The target is the KH-like domain of the GTPase Der from Pseudomonas fluorescens.

Target sequence: TRWPTSRLTQILEDAVGEHAPPMVNNRRIKLRYAHLGGANPPLIVIHGNQVEKVPKSYVRYLENTYRRVLKLVGTPIRIEFKGGE

Starting antibody Fv, numbered sequentially along each chain: VH: QVQLVESGGGVVRPGRSLRLSCAASGFTINSFWMNWVRQAPGKGLEWVAYIYSDSNMKYYRDSVKGRFTISRDDSKNTLYLQMNSLRTEDTAVYYCARDIDLQGLELGSDDNGAVWGLGTTVTVSS VL: DIVMTQSPLSLSVTPGEPASISCRSSQSLVNIDGYTYLDWYLQKPGHSPQLLIYLVSYRYSGVPDRFSGSGSGTEYTLKISRVEAEDVGVYYCMQSLQPPETFGQGTKLEIK

Modelled complex:
């Protein structure tokens, strides 16, 4: 259960490309890259700006996407965001 | 077993501060979306804020943003609401609540349910 | 903000009779994952709220099957097929699609 940053970032980019996060005050929430941040359950850390504005429902979309693409049957996924901009 | 207990309510004058605590037992709060919801006397429910994981996943209703801070202390398994610059319209019973874990429910985890505390009363009056 | 509007605001029901509560949202509650983020809560007198129905129609654990939820888009309904004395309280719909999360005004259910 180890995935490289490049794989997790590609999944994120594909997920965002299919369904973009909502715009806030004419500024797009930008999710830049993802990396593994822990295990049991896998923790995916996503870096970007305006991450505090990502709604709970979009987080659930990302969780479901990662579980589907990474083929995690019966395994929960947790997502944490880190902003800096 | 799984329980949330609020404390820290009281009667204060406008402009003062209070800190509410919500002690969790039977589960660890770091894995759940945790909320504060309030109810003014004779009125309906009003969501105030939620937090997940660390400080970057905090959201506030507009009327409290900049005055209230939601936080947690994982070593004490406790959720907090720091309420500064209190106004009379902040008068309410404040509930601590854990969201249902939809992912856990779908996967059959042993602890995924919604949990509400009994509330703590905040009265802001001159 | 998504405005949630309930009707009726007050309901008086003879025991054993059905009850129906409507909830309207100011915009669709359908998320990109295909789920609709509409929940129902009951607050019994003197108690904190309790979850009844999540995602429109899923009964929460321990909730009797006389409670059912339905709806789509912007219109939702909570039905109680046969009201019992323990059902007295205030019912709230709530959206969790986007913050600020918002509740309806509440519907007080009483026994005639």
């Amino acid at each position: 259960t180890r995935w490289p940053t490049s794989r997790l970032t590609q999944i994120l980019e594909d997920a965002v490309g299919e369904h973009a996060p909502p715009m806030v005050n004419n500024r797009r929430i930008k999710l830049r890259y993802a990396h593994l941040g822990g295990a049991n359950p896998p923790l995916i850390v996503i870096h970007g700006n305006q991450v505090e504005k990502v709604p709970k429902s979009y987080v659930r979309y990302l969780e479901n996407t990662y579980r589907r693409v990474l083929k995690l049957v019966g395994t929960p996924i947790r997502i944490e965001f880190k902003g800096g901009e | 077993q799984v329980q949330l207990v609020e404390s820290g309510g009281g009667v204060v004058r406008p402009g003062r501060s209070l800190r509410l605590s919500c002690a969790a037992s039977g589960f660890t709060i770091n894995s759940f979306w945790m909320n504060w919801v309030r109810q003014a006397p004779g009125k309906g429910l009003e969501w105030v804020a939620y937090i997940y994981s660390d400080s970057n996943m905090k959201y506030y209703r507009d009327s409290v943003k900049g005055r209230f801070t939601i936080s947690r202390d994982d070593s004490k398994n406790t959720l907090y609401l720091q309420m500064n610059s209190l106004r009379t319209e902040d008068t309410a019973v404040y509930y601590c609540a854990r969201d249902i874990d939809l992912q856990g429910l779908e996967l059959g985890s042993d602890d995924n349910g919604a949990v509400w505390g009994l509330g703590t009363t905040v009265t802001v009056s001159s | 903000d998504i405005v949630m509007t309930q009707s009726p605001l007050s309901l008086s029901v003879t025991p054993g009779e059905p009850a129906s509560i409507s909830c309207r949202s100011s915009q669709s509650l359908v998320n990109i994952d295909g789920y609709t983020y509409l929940d129902w809560y009951l607050q019994k007198p003197g108690h904190s709220p309790q979850l009844l129905i999540y995602l429109v129609s899923y009964r929460y654990s321990g909730v009797p099957d006389r409670f059912s939820g339905s709806g789509s888009g912007t219109e939702y309904t909570l039905k109680i097929s046969r009201v019992e004395a323990e059902d007295v309280g205030v019912y709230y719909c709530m959206q969790s699609l986007q913050p600020p999360e918002t509740f309806g005004q509440g519907t007080k259910l009483e026994i005639k």

All structures and binding outcomes here are computed predictions, not measurements.

## Trial 1: Light 31, 37 and 96

Serine in place of light Asn31, glutamine in place of light Tyr37 and leucine in place of light Ser96 leave predicted binding about level with the parent, here the starting design. In CDR-L1, Gln37 trades packing against target Arg60 for a hydrogen bond, while Ser31 loses the bond to the target's Ser57 backbone. Leu96 in CDR-L3 only grazes target Lys56. Gain and loss may cancel, and the parent stays.

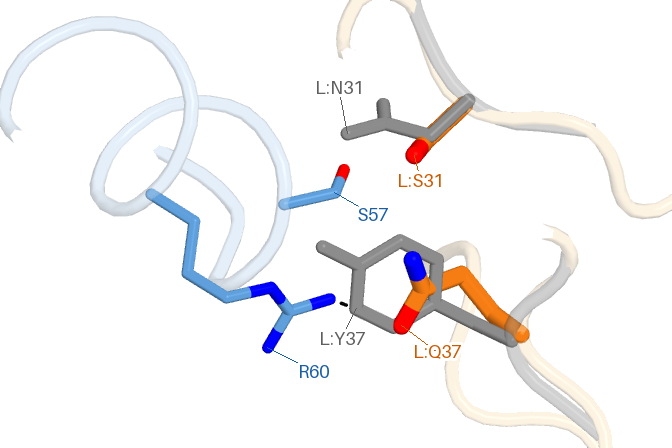
Glutamine in place of light Tyr37 and serine in place of light Asn31 near target Ser57 and Arg60, with old side chains gray, new ones orange and target residues blue. Only one of the repeated predictions is pictured each time, with dashes for its possible hydrogen bonds; the discussion ignores those that don't recur across predictions.

## Trial 2: Light 37

Tryptophan in place of light Tyr37 is predicted to improve binding. Tyrosine rests against target Arg60 alone, whereas the larger indole also covers Lys56 and Ser57. A broad ring plausibly suits this helix because lysine and arginine offer long aliphatic stems to lie against. This design becomes the parent.

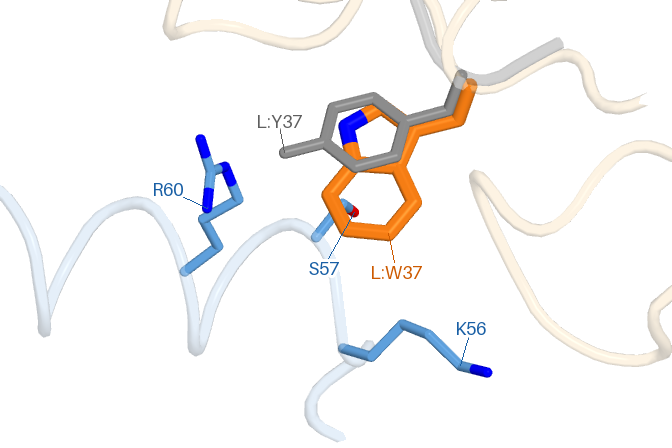
Tryptophan in place of light Tyr37, with target Lys56, Ser57 and Arg60.

## Trial 3: Heavy 33, light 32 and 99

With tyrosine in place of heavy Trp33, proline in place of light Ile32 and asparagine in place of light Pro99, the design roughly matches the parent in silico. Tyr33 in CDR-H1 keeps target Lys56 but loses Val59. Light Pro32 keeps target His19 but loses Tyr58 and Tyr61, and light Asn99 loosens the contact with target Pro55. New packing nearby, including light Asp33 against target Tyr61, may compensate. Nothing is kept.

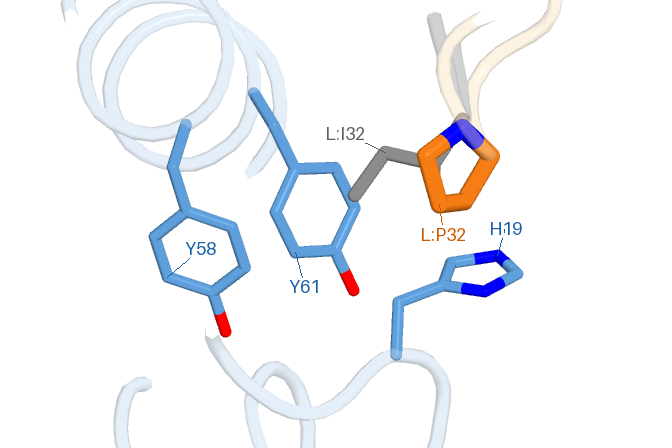
Proline in place of light Ile32, with target His19, Tyr58 and Tyr61.

## Trial 4: Heavy 53, 58 and 101

Histidine in place of heavy Ser53, with tyrosines in place of heavy Lys58 and Asp101, is predicted to impair binding severely. His53 in CDR-H2 gains hydrogen bonds, and Tyr58 remains peripheral. In CDR-H3, however, Tyr101 gives up a salt bridge to target Arg78 and bonds to the target's Ile77 backbone, which heavy Gln103 releases. Heavy Glu106 also loses its bridge to target Arg60. This disturbance of the loop is a likely cost, and the parent stands.

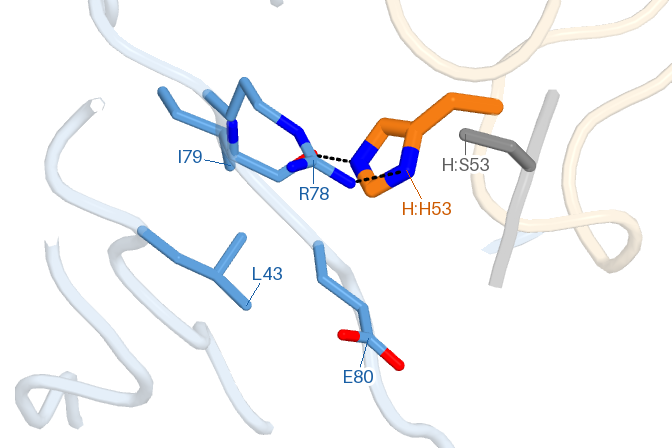
Histidine in place of heavy Ser53, with target Arg78, Ile79 and Glu80.

## Trial 5: Heavy 53

Glycine in place of heavy Ser53 makes little difference to the calculation. Serine only brushes target Glu80 and glycine has no stable contact, so there seems little to lose. The replacement is not retained.

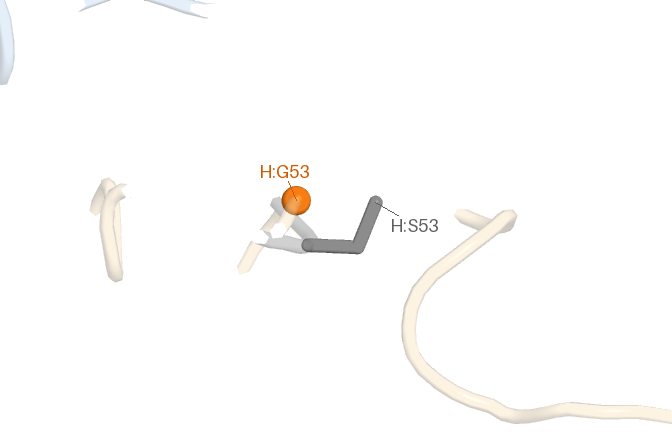
Glycine in place of heavy Ser53, with no target residue near enough to draw.

## Trial 6: Light 32, 56 and 99

Proline in place of light Ile32, alanine in place of light Val56 and asparagine in place of light Pro99 are slightly favored by the calculation. Pro32 and Asn99 shed contacts as in trial 3, and again light Asp33 gains target Tyr61 while heavy Tyr59 settles against target Lys53. Position 56, in CDR-L2, has no lasting target contact before or after. The contacts do not clearly explain the small gain, but all three replacements carry forward.

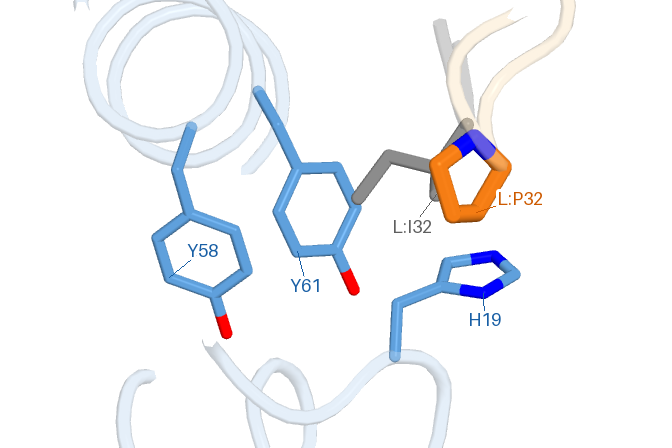
Proline in place of light Ile32, beside target His19, Tyr58 and Tyr61.

## Trial 7: Heavy 33, 55 and 56

Tyrosine in place of heavy Trp33, leucine in place of heavy Ser55 and glycine in place of heavy Asn56 leave predicted binding essentially unchanged. Tyr33 again loses target Val59, which heavy Met57 now covers, and Leu55 reaches target Lys82. Heavy Asn56 has no stable partner in this parent, so its removal may cost little. The parent is retained.

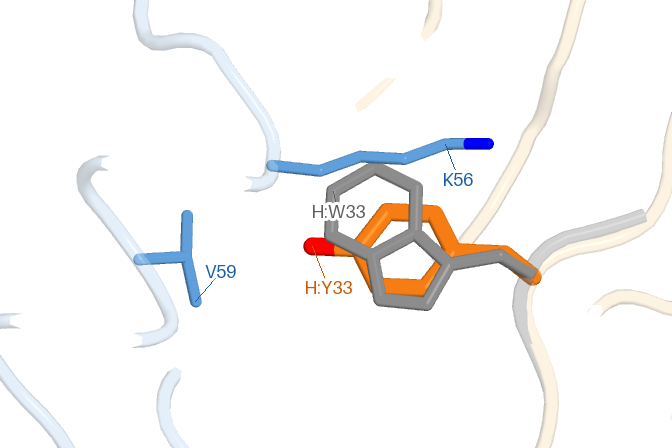
Tyrosine in place of heavy Trp33, with target Lys56 and Val59.

## Trial 8: Heavy 33, light 33 and 35

The design with tyrosine in place of heavy Trp33, asparagine in place of light Asp33 and glutamate in place of light Tyr35 outperforms the parent in silico. Where light Tyr35 hardly meets target Arg60, glutamate lies against it and forms a salt bridge. Light Asn33 contacts target Asn64 as well as Tyr61, and light Pro32 picks up target Tyr58 and Tyr61. Heavy Tyr33 keeps only target Lys56. Charge pairing and a snugger CDR-L1 are plausible causes, although no replacement is tested alone. All three enter the parent.

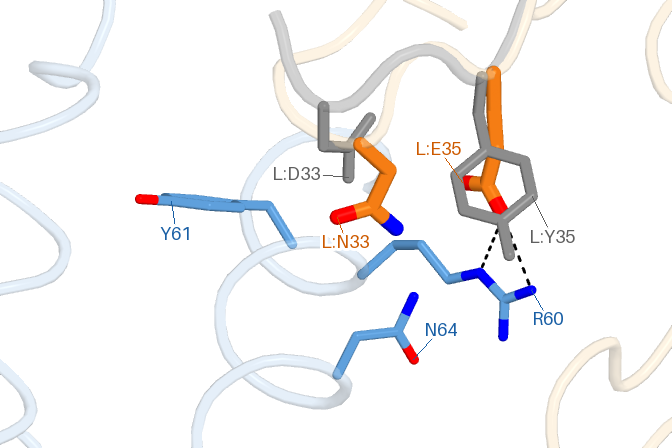
Asparagine in place of light Asp33 and glutamate in place of light Tyr35, with target Arg60, Tyr61 and Asn64.

## Trial 9: Light 98

Leucine in place of light Gln98 is neither favored nor disfavored by the calculation. This CDR-L3 position exchanges a glancing contact with target Pro55 for packing against target Pro22. That hydrophobic contact apparently adds little, and glutamine stays.

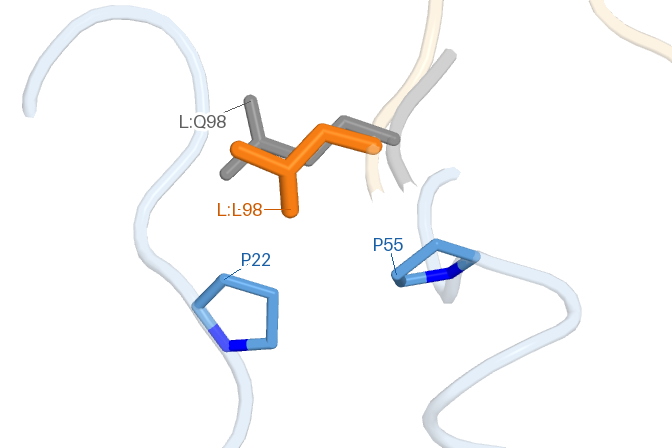
Leucine in place of light Gln98, with target Pro22 and Pro55.

## Trial 10: Heavy 34, 57 and 107

Isoleucine in place of heavy Met34, leucine in place of heavy Met57 and glutamate in place of heavy Leu107 are predicted to diminish binding slightly. Position 34 stays off the interface, and Leu57 keeps target Phe81 while shifting from Glu80 toward Val51 and Glu52. Heavy Glu107 gains a salt bridge to target Arg67 and a bond to the Gly74 backbone, but loses leucine's packing against Pro76. Desolvating the carboxylate may outweigh its new bonds. None is kept.

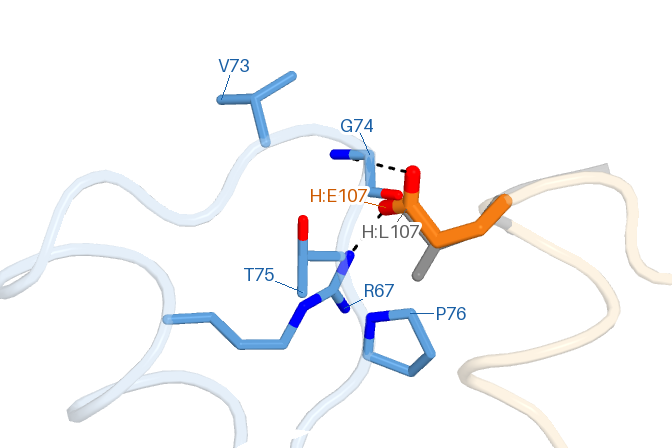
Glutamate in place of heavy Leu107, with target Arg67, Gly74 and Pro76.

## Trial 11: Heavy 103, light 32 and 99

With leucine in place of heavy Gln103, isoleucine in place of light Pro32 and tryptophan in place of light Asn99, the antibody is predicted to bind far more weakly. Leucine meets target Arg67 but cannot reproduce glutamine's hydrogen bonds to target Glu63 and the Ile77 backbone. Light Ile32 keeps proline's partners and Trp99 adds contacts, yet light Asn31 loses its bond to target Ser57 and light Asn33 loses its packing. Either chain could be responsible, and the parent stays.

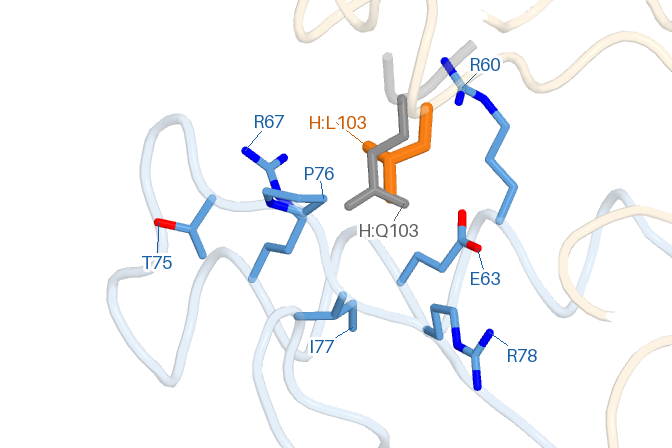
Leucine in place of heavy Gln103, with target Glu63, Arg67, Pro76 and Ile77.

## Trial 12: Heavy 53 again

Glycine in place of heavy Ser53, now on the current parent, again performs about equally in silico. Both residues merely skim target Glu80. Heavy Asp54 and Ser55 gain hydrogen bonds to that glutamate without evident benefit, so serine remains.

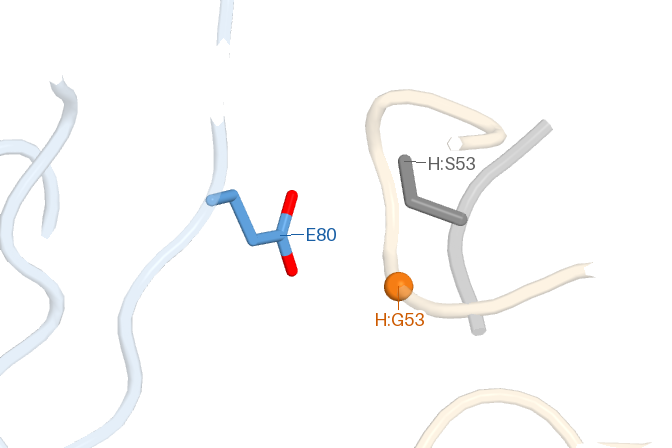
Glycine in place of heavy Ser53, with target Glu80.

## Trial 13: Heavy 50, 102 and 103

Aspartate in place of heavy Tyr50, tryptophan in place of heavy Leu102 and tyrosine in place of heavy Gln103 are strongly disfavored by the calculation. Asp50 swaps packing against target Lys56 for a salt bridge, perhaps redundant beside those from heavy Asp99 and light Glu101. Trp102 keeps target Arg60. Tyr103 still bonds to the target's Ile77 backbone but loses Glu63, and heavy Leu107 leaves target Arg67. Two bulky rings may fit CDR-H3 poorly. The set is dropped.

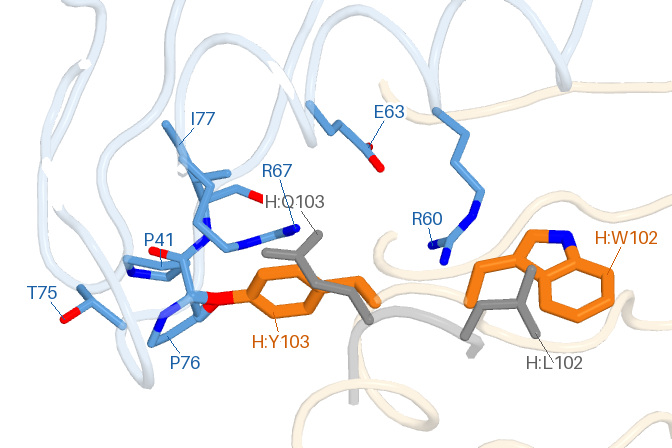
Tyrosine in place of heavy Gln103 and tryptophan in place of heavy Leu102, with target Arg60, Glu63, Arg67, Pro76 and Ile77.

## Trial 14: Heavy 53, 56 and 106

The design with glycines in place of heavy Ser53 and Asn56 and lysine in place of heavy Glu106 underperforms in silico. The charge reversal removes a salt bridge to target Arg60 and puts a positive charge near target Arg67. Gly56 forfeits asparagine's contacts in this parent with target Val51, Phe81, Lys82 and Gly83. Since Gly53 alone is neutral, the other two are the likelier causes. The parent stands.

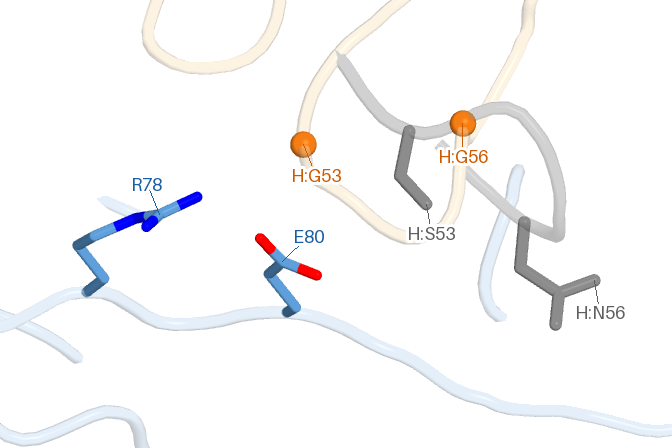
Glycines in place of heavy Asn56 and Ser53 near target Arg78 and Glu80, with the old binder laid onto the new pose.

## What the target wants

The best design comes from trial 8 and is predicted to bind far more tightly than the start. It carries heavy Tyr33 and light Pro32, Asn33, Glu35, Trp37, Ala56 and Asn99.

Final sequence: VH: QVQLVESGGGVVRPGRSLRLSCAASGFTINSFYMNWVRQAPGKGLEWVAYIYSDSNMKYYRDSVKGRFTISRDDSKNTLYLQMNSLRTEDTAVYYCARDIDLQGLELGSDDNGAVWGLGTTVTVSS VL: DIVMTQSPLSLSVTPGEPASISCRSSQSLVNPNGETWLDWYLQKPGHSPQLLIYLASYRYSGVPDRFSGSGSGTEYTLKISRVEAEDVGVYYCMQSLQNPETFGQGTKLEIK

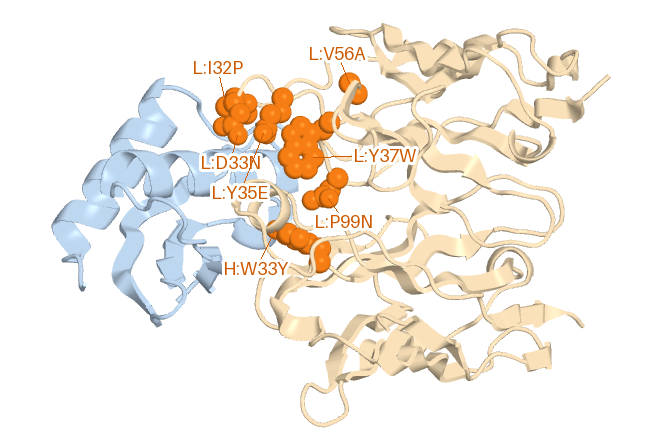
The final complex, with the target pale blue, the binder pale orange and side chains that differ from the start as orange spheres.

The predictions favor surrounding the target's basic helix with acids and aromatic rings. Target Lys56 pairs with heavy Asp99 and light Glu101, flanked by heavy Tyr33 and Tyr50, while target Arg60 pairs with heavy Glu106 and light Glu35. Tryptophan at light 37 spans both and is the only gain traced to a single replacement.

They also favor keeping glutamine at heavy 103 to link target Glu63 and the Ile77 backbone, with leucines at heavy 102 and 107 packing alongside. Compact residues at light 31 to 33 fit around target Ser57 and Tyr61, and heavy Asn56 and Met57 cover the target strand at Phe81.

The changes to avoid, though each is seen only in combination, are removing or reversing the CDR-H3 acids, putting hydrophobic or aromatic residues at heavy 103 and, more mildly, charging heavy 107. Extra contacts around heavy 53 or light 98 bring no predicted benefit by themselves.